Designing a minibinder for DNA-binding protein HU-beta

The target is DNA-binding protein HU-beta from Streptosporangiaceae: MNKTELIAAVAERLDIHKTTAEAAVTAVLDTIRTAVASGDRVQVIGFGTWEASHKPARQGRNPSTGETIHIAESRVPRFKPGTEFKALVNKTPAAR

The starting binder is: MSEIEKIKKAFDELEKLFKEKMKLVANDKEKMYMVYNKYGDLAWDIAVEFQSDDEEIKKANEKLYNEFLKTADEVLEEKLSQ

Predicted complex (target, then binder):
Amino acid sequence: MNKTELIAAVAERLDIHKTTAEAAVTAVLDTIRTAVASGDRVQVIGFGTWEASHKPARQGRNPSTGETIHIAESRVPRFKPGTEFKALVNKTPAAR
Amino acid sequence: MSEIEKIKKAFDELEKLFKEKMKLVANDKEKMYMVYNKYGDLAWDIAVEFQSDDEEIKKANEKLYNEFLKTADEVLEEKLSQ
Repeated sequence: MNKTELIAAVAERLDIHKTTAEAAVTAVLDTIRTAVASGDRVQVIGFGTWEASHKPARQGRNPSTGETIHIAESRVPRFKPGTEFKALVNKTPAAR
Repeated sequence: MSEIEKIKKAFDELEKLFKEKMKLVANDKEKMYMVYNKYGDLAWDIAVEFQSDDEEIKKANEKLYNEFLKTADEVLEEKLSQ
């Protein structure tokens, strides 16, 4: 399912026009992106949390020369699924 | 199992796999450096997975991550000196 298909599914679920669903879906995604980029967290109870995680600086080695290289610290966006979401995804047909 | 015990288990398993992989690539310095770099990235993935606002969990995660990096350095230096 891509973004266009997600928008169509939302429009059908709510019985609304696709242009209205697109505006709503896009606004949600942009709000999450902007909040996380600014260092805020977006927590939706029963679903999960979006946040920026810190990647500490570390050393690496150039494979050809063995010279130590510096890998700078950075931040990465992450989604941490909530307990209810994890449980829903882990439901499978009973294995023997 | 506590969150700190989960973090410790993850880094212990990574250390075991790293040491096994370093044995397999012994006598190939380029591959040893590549394995060292790869396992540094994997250690980072564990640290990110368990990042927490709880100060005790945060400190334990940082400590275990840094302990893994020290072990990786020591293993690499030992192999390079052989």

All structures and outcomes below come from a computational model, so they are plausible predictions that no measurement has checked.

What does N37R, in the binder's second helix, do to the starting design?

Prediction: The swap is deleterious. Asn37 hydrogen bonds to the backbone of the target's Arg61, and its own backbone bonds to the target's Arg58. With arginine here, the model cannot place the binder reliably. A long, positive side chain probably fits poorly where a short, neutral one sits between arginines.

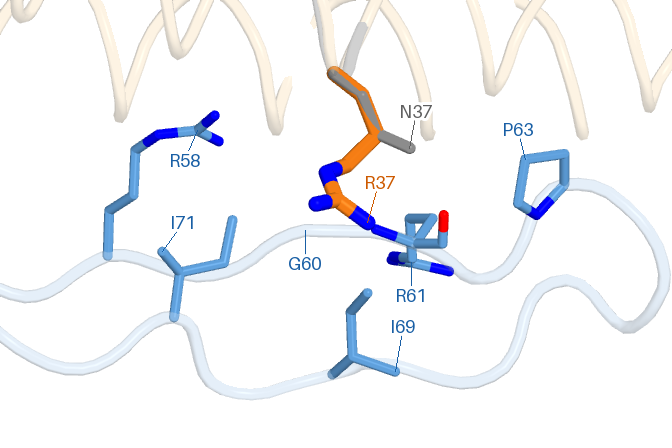
N37R is overlaid on the earlier pose near the target's Arg58, Arg61 and Pro63, with the old side chain gray, the new one orange and target residues blue. Dashes in these pictures mark polar contacts in a single prediction; the text goes by what most predictions agree on, which may be fewer bonds.

How does the neighboring swap Y36F fare?

Prediction: It is neutral, and the starting design stays. Phenylalanine lies against the target's Gly60 and Arg61 just as tyrosine does, suggesting that the hydroxyl adds little. Elsewhere, the binder's Glu49 loses its salt bridge to the target's Arg78.

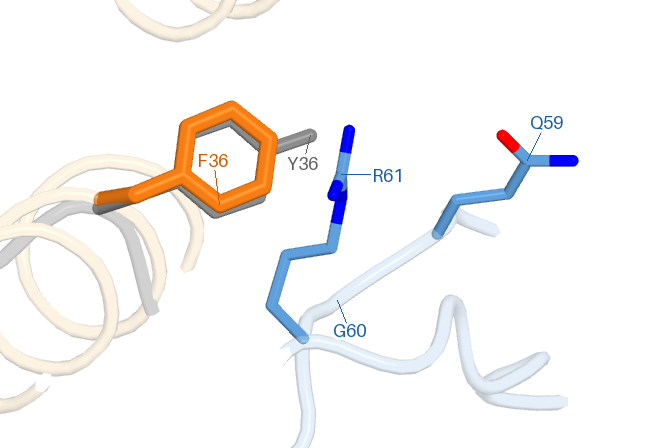
Y36F is shown beside the target's Gln59, Gly60 and Arg61.

What happens with Y65F, in the third helix?

Prediction: The modelled interface improves, and this mutant becomes the best design so far. Both rings rest on the target's Pro56, but removing the hydroxyl may better suit that nonpolar surface. The binder's Trp44 also gains contact with the target's Arg58, and the backbone of its Glu49 hydrogen bonds to the target's Arg78.

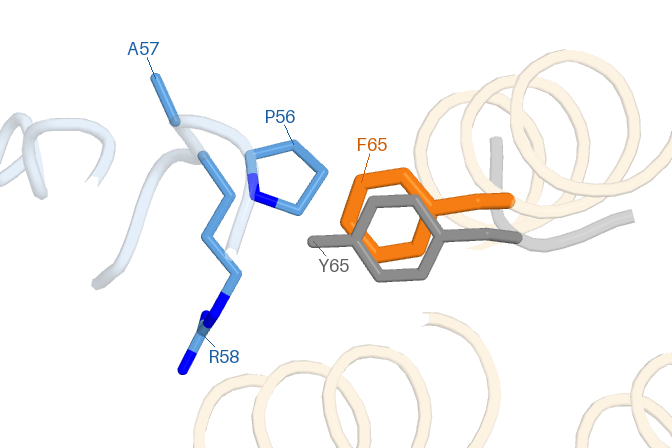
Y65F is shown with the target's Pro56, Ala57 and Arg58.

With Phe65 in place, what is the effect of W44R in the second helix?

Prediction: Computed affinity increases, and the swap is carried forward. Trp44 touches the target's Lys55, Arg58 and Ile71 and hydrogen bonds to the backbone of Pro56. Arginine gives up Ile71, keeps the rest and adds a hydrogen bond to the backbone of the target's Ala72. Its reach and hydrogen bonding apparently outweigh the like charges of Lys55 and Arg58.

Other contacts shift too. The binder's Tyr36 bonds to the target's Gln59 backbone, its Asp45 pairs with Lys55, and its Ala47 meets Pro56. Its Val48 leaves the target's Ser53, and the new Glu49 backbone bond disappears.

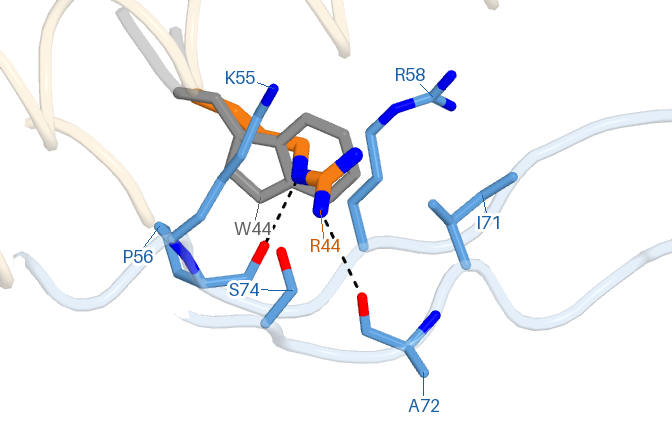
W44R is shown among the target's Lys55, Pro56, Arg58, Ile71 and Ala72.

How does the best design so far respond to L69E in the third helix?

Prediction: The calculation shows no real preference, so Leu69 stays. Glutamate keeps leucine's contact with the target's Arg58 and adds a salt bridge to it. However, the binder's Asp41 loses its salt bridge to that arginine, and its Asn37 loses the backbone bond. Arg58 seems simply to change partners.

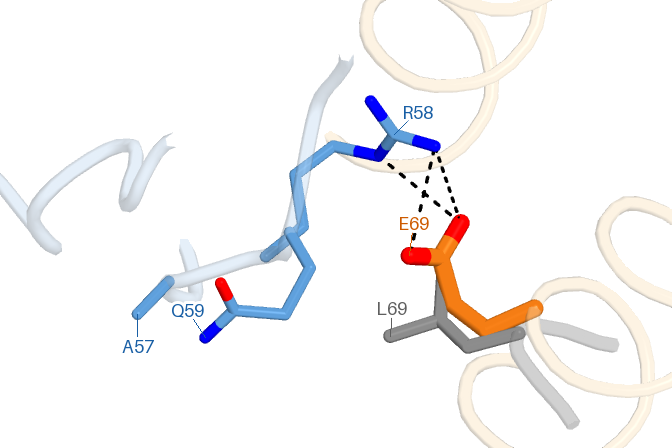
L69E is shown near the target's Ala57, Arg58 and Gln59.

What about E30Y, near the start of the second helix?

Prediction: Expected affinity is about the same, and the swap is not kept. Glutamate and tyrosine both lean on the target's Pro63. A ring can stack well against proline, but here it brings no new contact.

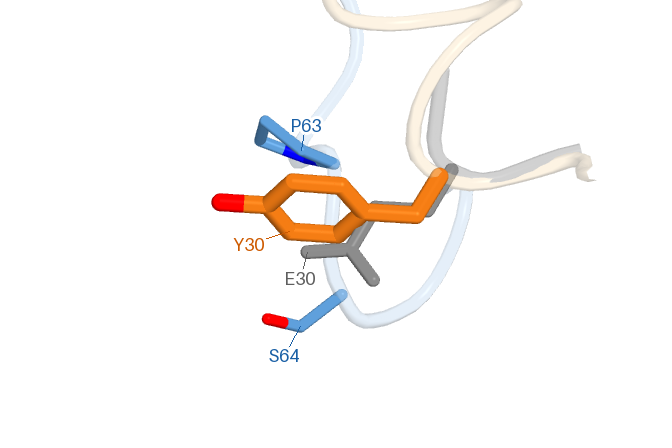
E30Y is shown next to the target's Pro63 and Ser64.

What comes of Y36A?

Prediction: The modelled interface holds roughly level, and Tyr36 is retained. Alanine loses tyrosine's hydrogen bond to the target's Gln59 backbone and its contacts with Gly60 and Arg61. The binder's Asp73 forms a salt bridge with Arg61, which may compensate. Together with Y36F, this suggests that position 36 is tolerant despite its place in the interface.

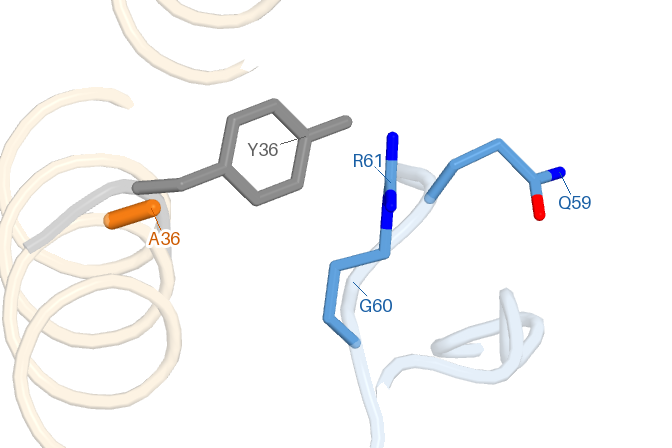
Y36A is shown with the target's Gln59, Gly60 and Arg61.

How does the double mutant R44L + E77I compare?

Prediction: It is expected to be a much weaker binder. Leu44 touches the target's Lys55, Pro56 and Arg58, but its side chain cannot make arginine's hydrogen bonds to the Pro56 and Ala72 backbone. In the third helix, Ile77 loses glutamate's salt bridge to the target's Arg61. The binder's Tyr36, Ala47 and Val48 also shed contacts. Both swaps remove polar links, so either could contribute.

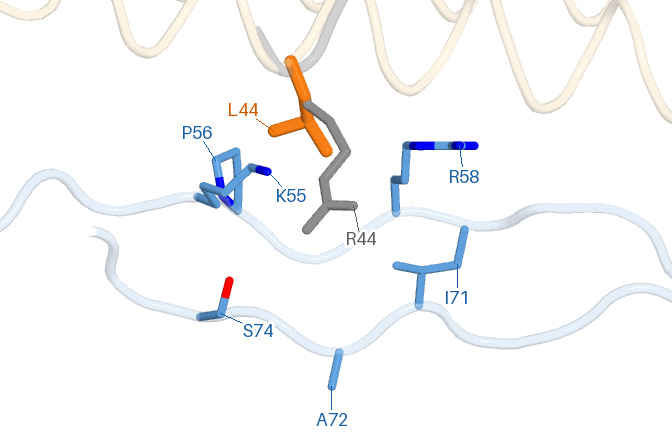
R44L is shown with the target's Lys55, Pro56, Arg58 and Ala72.

What does F65S do?

Prediction: The calculation disfavors it. Small, polar serine makes no lasting contact where phenylalanine covers the target's Pro56, and the binder's Leu69 slips away from the target's Arg58. The binder's Glu49 regains its backbone bond to the target's Arg78, but this apparently cannot replace the lost nonpolar packing.

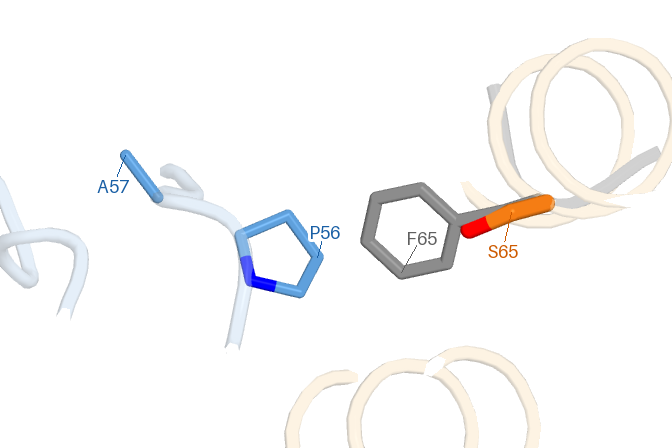
F65S is shown beside the target's Pro56 and Ala57.

What is the effect of K31L in the second helix?

Prediction: The swap is neutral and is not adopted on its own. Neither lysine nor leucine makes steady contact with the target, which fits the lack of change.

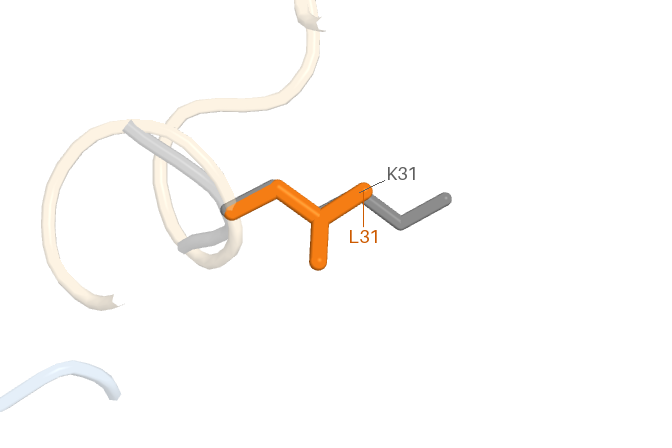
K31L is shown with no target residue close enough to draw.

And K31L + Q51D, which also changes the loop after the second helix?

Prediction: This mutant is expected to be a stronger binder, and both swaps enter the best design so far. Leu31 remains out of contact and is neutral alone, so Q51D is the likelier cause. Like glutamine, Asp51 touches the target's Ser53 and His54 and hydrogen bonds to the His54 backbone. Yet its backbone bond to the target's Lys80 is gone, as is the salt bridge from the binder's Asp45 to the target's Lys55. The contacts do not explain the gain, though added negative charge may suit this basic surface.

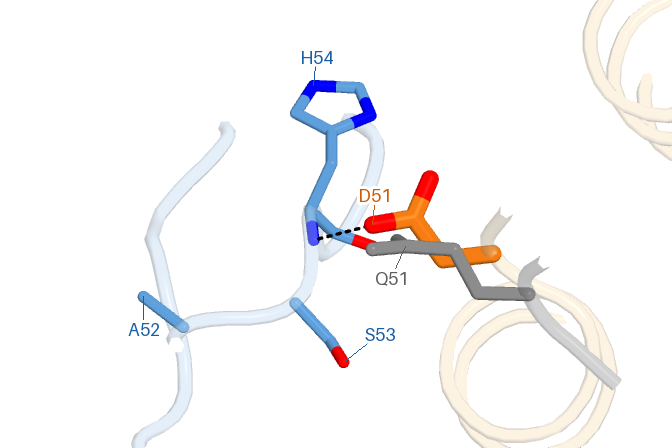
Q51D is shown with the target's Ala52, Ser53 and His54.

How does L69E behave in this new background?

Prediction: Modelled affinity again hardly moves, and Leu69 stays. Glu69 pairs with the target's Arg58, while the binder's Asn37 and Asp41 lose their bonds to it. The Asp45 salt bridge and the Glu49 backbone bond return on the binder without tipping the balance.

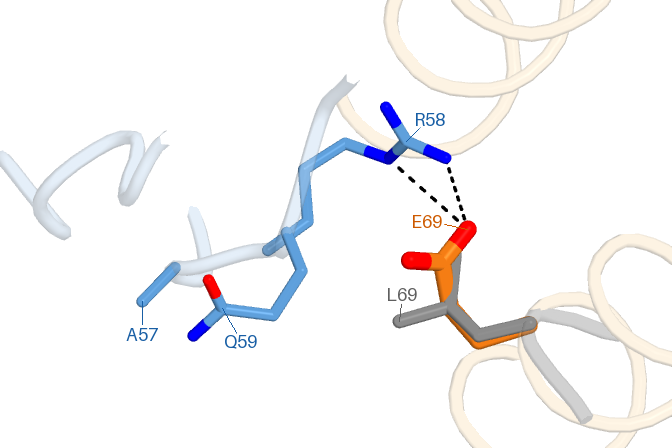
L69E is shown beside the target's Ala57, Arg58 and Gln59.

What follows from D53E in the binder's loop?

Prediction: It is neither favored nor disfavored, so Asp53 remains. Aspartate only grazes the target's Arg41, whereas the longer glutamate reaches it and forms a salt bridge. It also comes near the target's Glu51, and that repulsion may cancel the attraction.

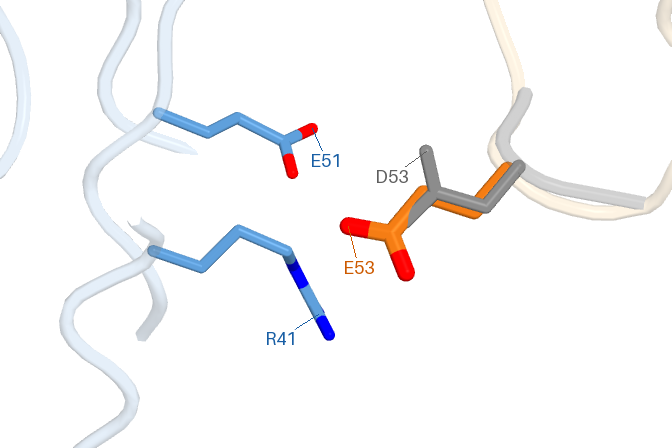
D53E is shown with the target's Arg41 and Glu51.

How does F65L fare?

Prediction: The modelled interface deteriorates. Leucine still touches the target's Pro56, while the binder's Asp51 loses some contact with the target's His54 and its Asp45 regains the bridge to Lys55. Being hydrophobic seems insufficient here: a flat ring probably covers the proline better than a branched chain.

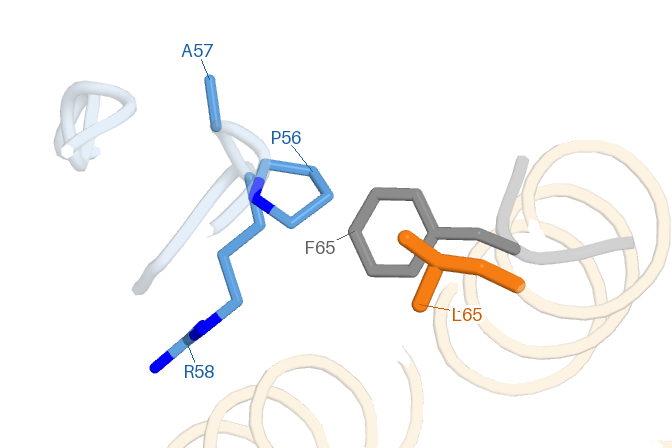
F65L is shown near the target's Pro56, Ala57 and Arg58.

What happens with V48I + F65Y?

Prediction: Computed affinity decreases. In the second helix, Ile48 meets the same target residues as valine: Lys55, Val76 and Arg78. Tyr65 stays on the target's Pro56 and even adds a hydrogen bond to the Ala57 backbone, so the contacts offer no clear reason for the decline. It agrees with the earlier preference for phenylalanine, but the bulkier isoleucine could also contribute.

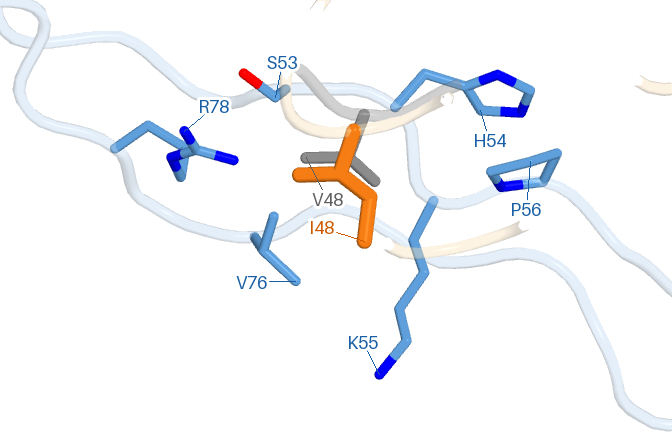
V48I is shown among the target's Ser53, Lys55, Val76 and Arg78.

What does L69E + K79A do in the third helix?

Prediction: The pair is neutral and is not carried forward. Position 79 has no stable target contact as lysine or alanine. Glu69 once more engages the target's Arg58 as the binder's Asn37 and Asp41 let go. New contacts from the binder's Tyr36 to Arg58 and from its Asp45 to Lys55 bring no net benefit.

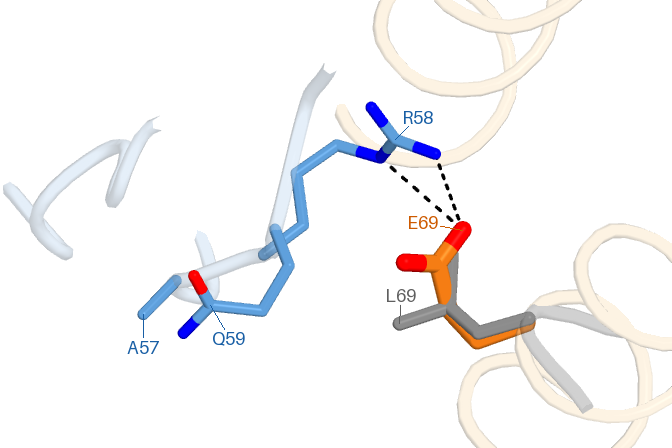
L69E is shown with the target's Ala57, Arg58 and Gln59.

How does D41S + R44L compare with the best design so far?

Prediction: It is strongly deleterious. Ser41 only brushes the target's Arg58, where aspartate forms a salt bridge. Leu44 keeps contact with the target's Lys55 and Pro56 but loses Arg58 and the hydrogen bonds to the Pro56 and Ala72 backbone. The binder's Tyr36 and Leu69 lose contacts too. Both mutants containing R44L fall sharply, which casts suspicion on it, although it is never tested alone.

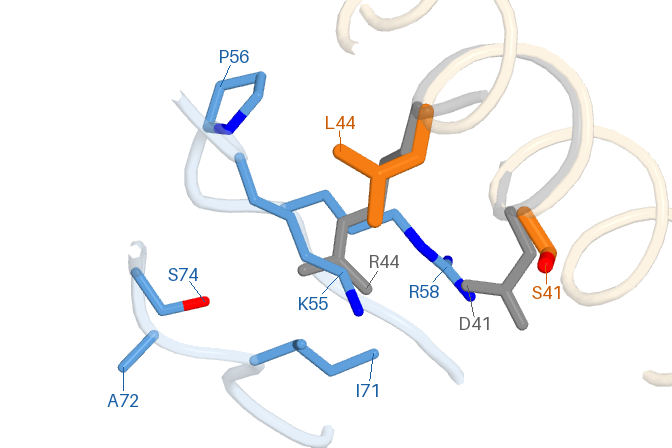
R44L + D41S is shown near the target's Lys55, Pro56, Arg58 and Ala72.

The best design overall is K31L + W44R + Q51D + Y65F. It has a confidently modelled interface and is predicted to be a much stronger binder than the start.

Its sequence is: MSEIEKIKKAFDELEKLFKEKMKLVANDKELMYMVYNKYGDLARDIAVEFDSDDEEIKKANEKLFNEFLKTADEVLEEKLSQ

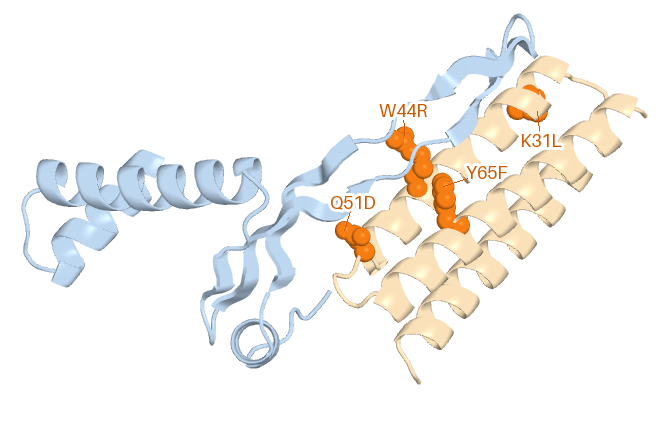
The whole complex is shown with the target pale blue, the binder pale orange and the side chains changed from the start as orange spheres.

What, then, does this target want? The predictions favor a binder that follows the target's stretch from Ser53 to Pro63, bonding to its backbone and covering its prolines. On the binder, they favor arginine at 44 to reach the Pro56 and Ala72 backbone, phenylalanine at 65 against Pro56, short, polar asparagine at 37 beside Arg58 and Arg61, and probably aspartate at 51 next to His54. In the model, the binder's Asp41, Glu49 and Glu77 pair with the target's Arg58, Arg78 and Arg61, while its Tyr33, Met34, Val48 and Leu76 supply packing, though none is changed alone. Binder positions 30, 31 and 36 tolerate the swaps tried.

The predictions argue against arginine at 37, serine, leucine or tyrosine at 65, and probably leucine at 44. They also give no reward for an extra salt bridge that displaces an existing one, as at binder position 69, or that brings a like charge close, as at 53.